# Side-chain swaps in a minibinder against MraZ

The target is the transcriptional regulator MraZ from the Microgenomates group: MVFYGEYIVSITTGGRVALPKKIRDGLTGGSVIITKGFGSCLAGYDKRDWENRANSLLDVSLLEKEEIEKRRILFSSTVYIDIDEQGRIVLPRGLRLFSSILKKVVIAGVGDHFEIWSLDRWELYIKEISSEEK

The starting design is an 81-residue minibinder: GEAEKQRTLKEMEAGFKEVEEAESKLKRMKRRSGREEKMLREVQANRMLMLLAFYDLDEDDDPEAFKEYQKAYKRFKKAIQ

The site on MraZ includes the leucines L97 and L102, the polar S100, and the basic R93, R96, K103 and R121. The binder meets it with helices 1 and 2. All structures and outcomes here are computed, not measured.

Each step makes one swap in the parent, meaning the best design so far, and only an improvement is carried forward.

## Step 1: D60W

Is predicted binding impaired by D60W? Yes, severely. In the parent, D60 on helix 2 forms a salt bridge with target R93, and with tryptophan no reliable complex emerges. Lost charge, added bulk or both may be responsible.

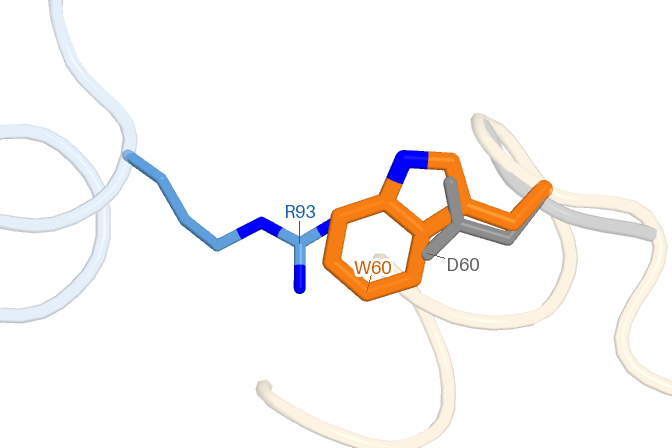
D60W on the parent's pose, with the old side chain in gray, the new one in orange and target R93 in blue. Each close-up shows one of several predicted models, with close polar atoms joined by dashes; the text follows the consensus of the predictions, so the two can differ.

## Step 2: R47M

Would you expect R47M to keep, gain or lose binding? It is likely to lose a great deal. R47 on helix 2 hydrogen-bonds to target S100, despite lying near the like-charged target R121. The variant cannot be placed with confidence, suggesting that arginine's polar tip is worth more than any repulsion costs.

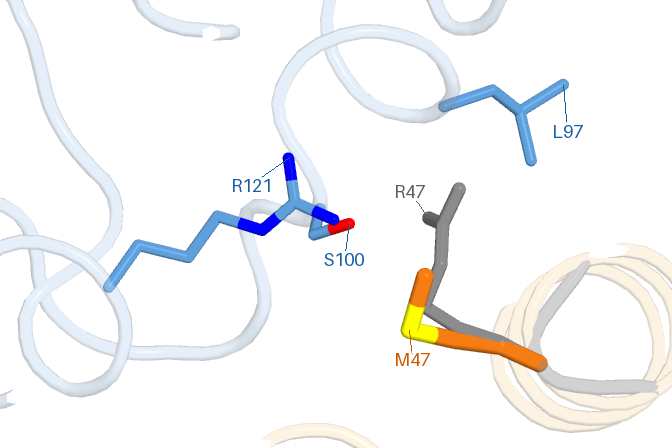
R47M on the parent's pose, with target L97, S100 and R121.

## Step 3: E20R

How should E20R bind relative to the parent? Likely worse. E20 on helix 1 hydrogen-bonds to target S100 and forms a salt bridge with target R121. Arginine leaves the pose uncertain, plausibly because it sets one positive charge against another.

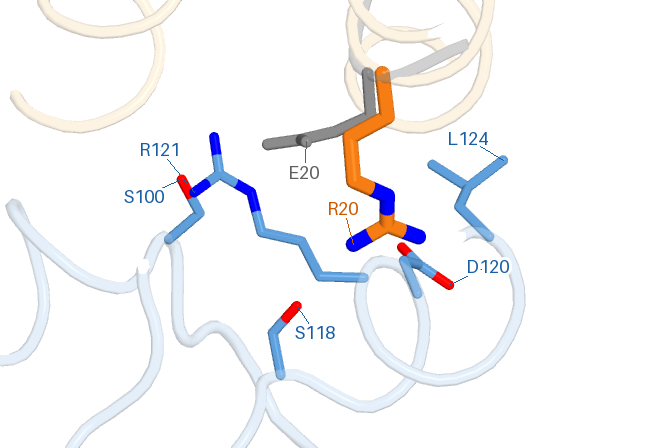
E20R on the parent's pose, with target S100, S118, D120, R121 and L124.

## Step 4: K17H

Does K17H impair modelled binding? No, it is preserved, and the parent stays. K17 on helix 1 only grazes target D120 and E123, and histidine still brushes D120, so little seems to be at stake.

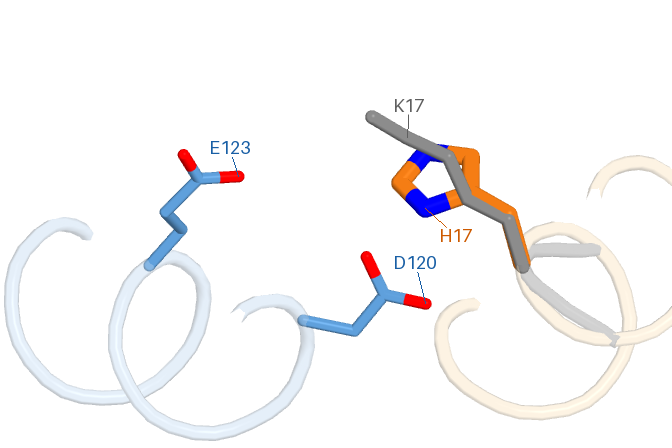
K17H beside target D120 and E123.

## Step 5: E59Q

Is E59Q expected to keep, gain or lose binding? A large loss is likely. E59 on helix 2 rests against target G14 and forms salt bridges with target R93 and R96. Glutamine is similar in shape but neutral, so its failure to give a dependable pose points to the charge.

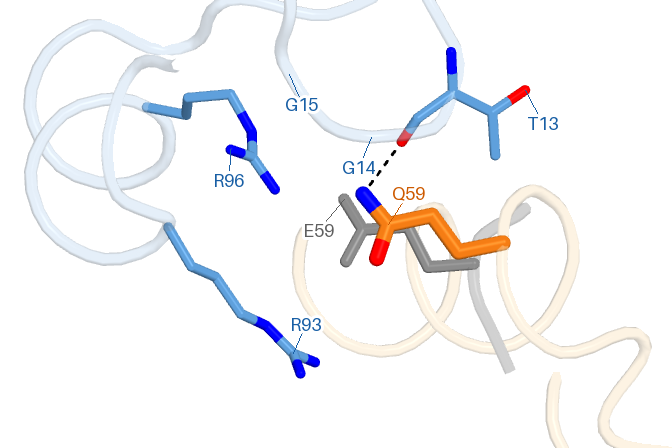
E59Q with target T13, G14, G15, R93 and R96.

## Step 6: E13D

What is the expected outcome of E13D relative to the parent? Binding is likely comparable, and the swap is left behind. E13 on helix 1 lies against target K103, whereas aspartate touches target F38. The binder sits in a different pose, so this says little about side-chain length alone.

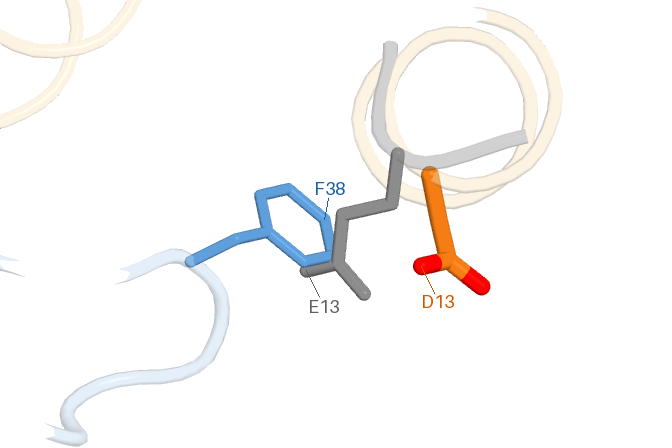
E13D near target F38, with the old binder laid onto the new pose.

## Step 7: E23L

Is computed binding impaired by E23L? Yes, greatly. E23 on helix 1 forms a salt bridge with target R121. Leucine cannot supply that attraction, which may be why the variant finds no convincing placement.

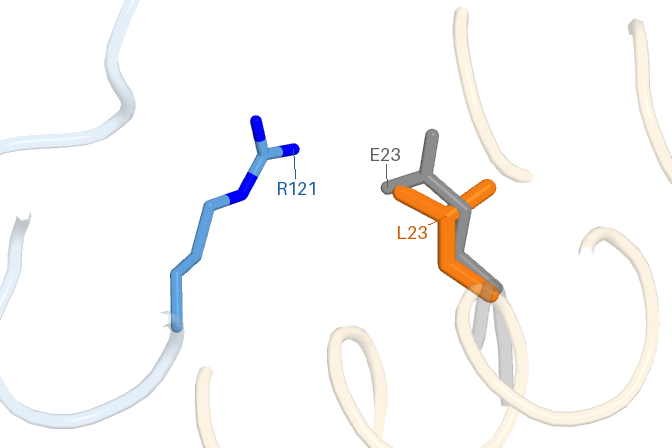
E23L on the parent's pose, with target R121.

## Step 8: R28H

Should R28H keep, gain or lose binding? It is likely to keep it, leaving the parent unchanged. R28 on helix 1 leans on target E128. Histidine holds that contact and adds a hydrogen bond to it, with no evident net benefit.

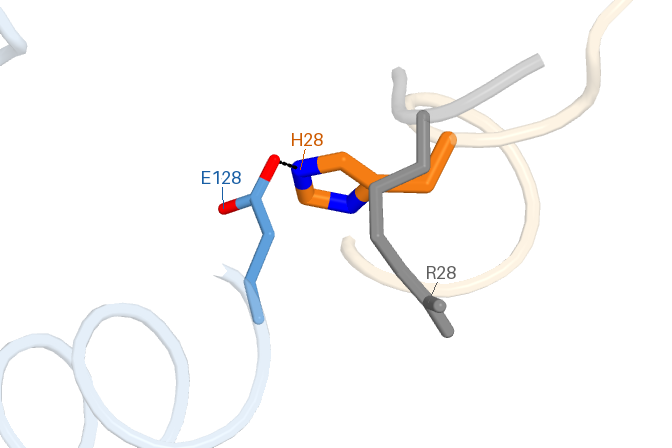
R28H beside target E128.

## Step 9: M48W

How is M48W predicted to bind compared with the parent? About equally, so it is not adopted. Both methionine and tryptophan reach from helix 2 to target L97, and the extra hydrophobic bulk appears to add nothing.

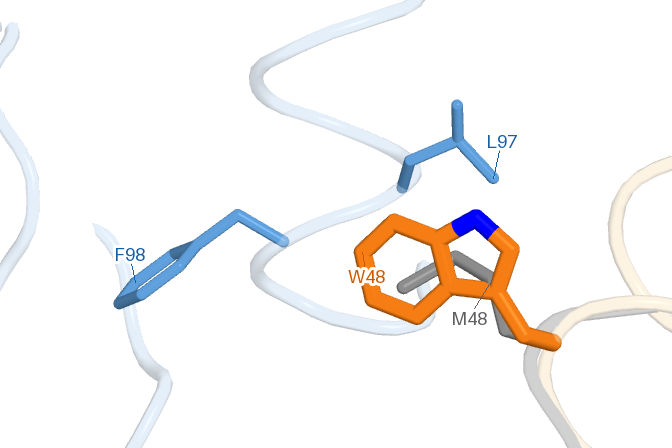
M48W with target L97 and F98.

## Step 10: D58Y

Does D58Y weaken predicted binding? No, it holds level, and the parent stands. D58 on helix 2 forms a salt bridge with target K103. Tyrosine instead lies against target K103 and T13 and hydrogen-bonds to the T13 backbone, while binder Q6 gains a hydrogen bond to K103.

In exchange, binder L51 loses touch with target L102, binder E59 leaves target G14, and binder Y55 loses its hydrogen bond to the backbone of target R96. Gains and losses seem to cancel.

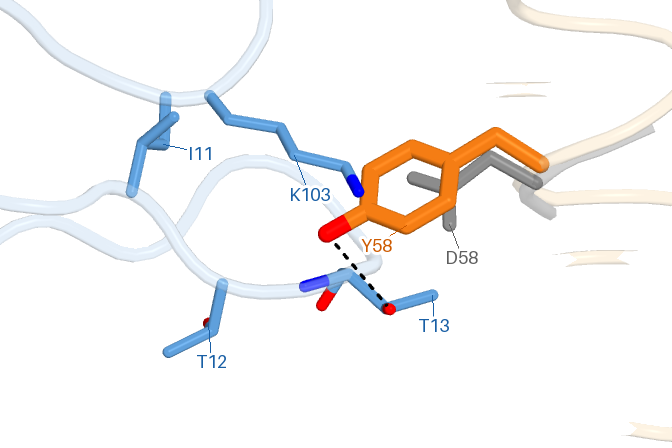
D58Y with target I11, T12, T13 and K103.

## Step 11: R47Y

Would you expect R47Y to keep, gain or lose binding? It is likely to lose heavily. The parent's arginine hydrogen-bonds to target S100, while tyrosine, like methionine, yields no trustworthy pose. A hydroxyl on a rigid ring apparently cannot replace a flexible, charged side chain.

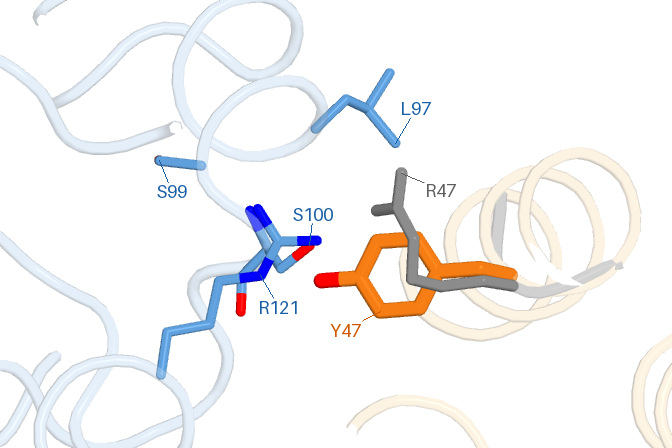
R47Y on the parent's pose, with target L97, S99, S100 and R121.

## Step 12: E20L

How should E20L bind relative to the parent? Likely better, and it becomes the new parent. Leucine gives up glutamate's hydrogen bond to target S100 and salt bridge with target R121, but still nestles against R121. Nonpolar contact with that arginine's hydrocarbon stem may suit this spot better than either charge, which also fits E20R.

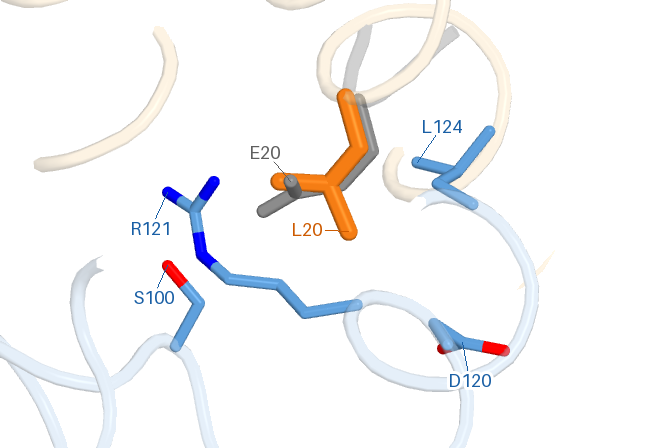
E20L with target S100, D120, R121 and L124.

## Step 13: E59D

Is modelled binding impaired by E59D? No, it is preserved, and the parent keeps E59. Aspartate retains the salt bridges to target R93 and R96, and hydrogen-bonds to the backbone of target G14 where glutamate rests against that residue. Binder L20 gains contact with target D120, while binder D58 loses a hydrogen bond to target T13. Alongside E59Q, this suggests that charge matters more than length.

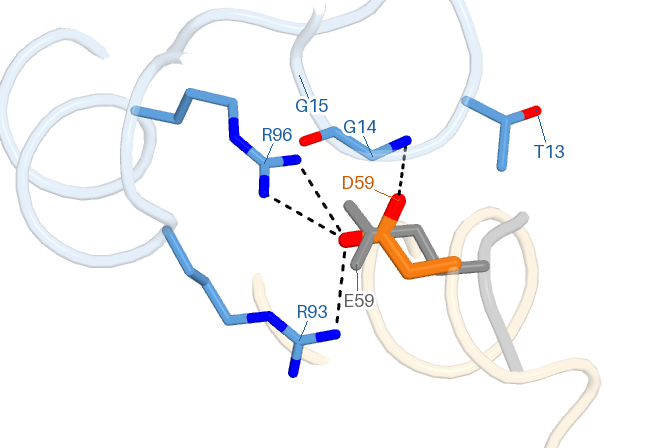
E59D with target T13, G14, G15, R93 and R96.

## Step 14: M48D

Is M48D expected to keep, gain or lose binding? It is likely to gain, and it joins E20L in the parent. Aspartate touches target L97 just as methionine and tryptophan do, so the contacts do not explain the gain. One possibility is that another negative charge complements this basic site.

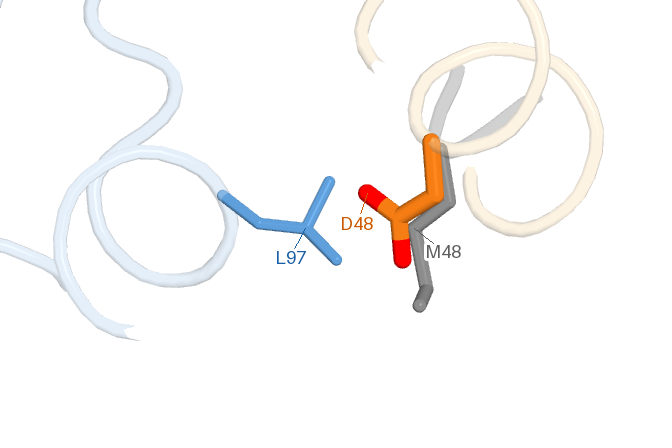
M48D beside target L97.

## Step 15: F16I

What is the expected outcome of F16I relative to the parent? Binding is likely improved, and the swap is carried forward. F16 on helix 1 touches target S100 and L102, while isoleucine touches only L102. Binder L20 now reaches S100, and binder Y55 gains contact with target L97 and a hydrogen bond to its backbone. The smaller side chain may let its neighbors settle closer.

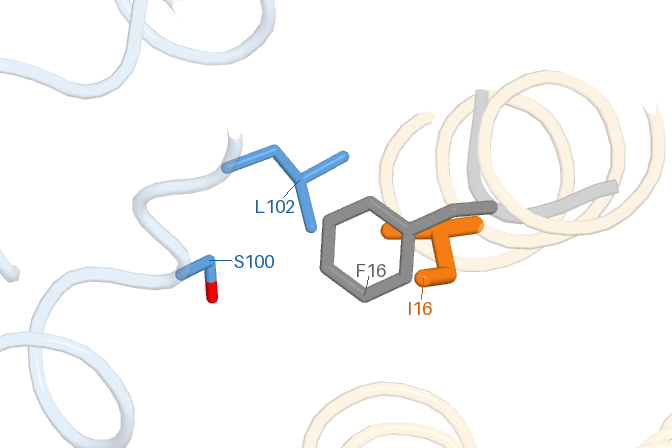
F16I with target S100 and L102.

## Step 16: L51R

Does L51R impair predicted binding? Yes, sharply. L51 on helix 2 sits against target L97, S100 and L102, and the arginine variant has no well-defined placement. A long, charged side chain probably fits poorly on this largely nonpolar patch.

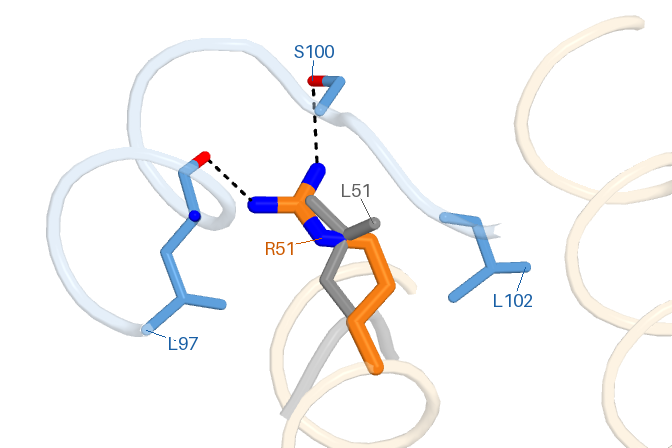
L51R with target L97, S100 and L102.

## Step 17: E59D

With D48 and I16 now in the parent, should E59D keep, gain or lose binding? It is likely to keep it, so E59 stays. Aspartate again preserves the bridges to target R93 and R96 and trades packing at target G14 for a backbone hydrogen bond. Binder K27 no longer lies near the like-charged target R121, to no clear advantage.

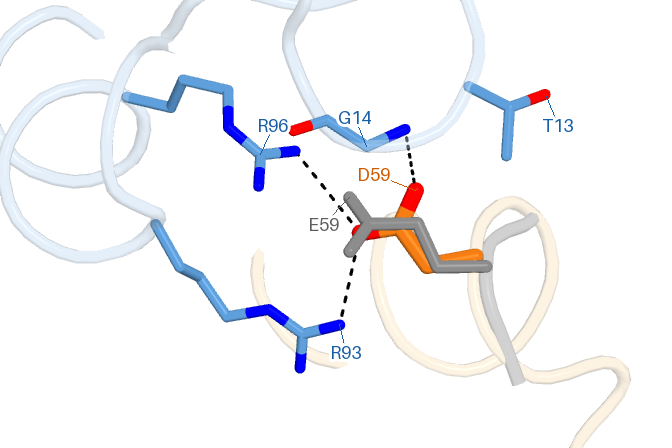
E59D with target T13, G14, R93 and R96.

## What MraZ wants from a binder

The best design carries F16I, E20L and M48D and is predicted to bind far better than the start: GEAEKQRTLKEMEAGIKEVLEAESKLKRMKRRSGREEKMLREVQANRDLMLLAFYDLDEDDDPEAFKEYQKAYKRFKKAIQ

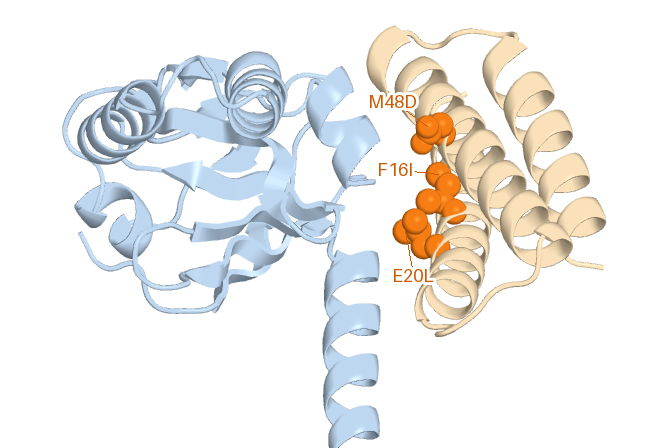
The final complex, with the target in pale blue, the binder in pale orange and the side chains that differ from the start as orange spheres.

The predictions favor a nonpolar center flanked by acidic side chains. Binder I16, L20 and L51 cover target L97, S100 and L102, with isoleucine preferred to phenylalanine at 16 and leucine to either charge at 20. Binder L52, F54 and Y55 also line this patch, though no swap tests them.

Around that center, they favor acids at binder position 23 for target R121, at 59 for target R93 and R96, and at 60 for R93. Either acid serves at 59. Aspartate is the best residue tried at binder position 48, as is arginine at 47, although R47's hydrogen bond to target S100 is absent from the final model and its role remains uncertain.

Binder positions 13, 17, 28 and 58 each tolerate the one alternative tried, with a changed pose at 13. The predictions argue against putting arginine at 20 or 51, replacing R47 with methionine or tyrosine, and giving up the acids at 23, 59 or 60.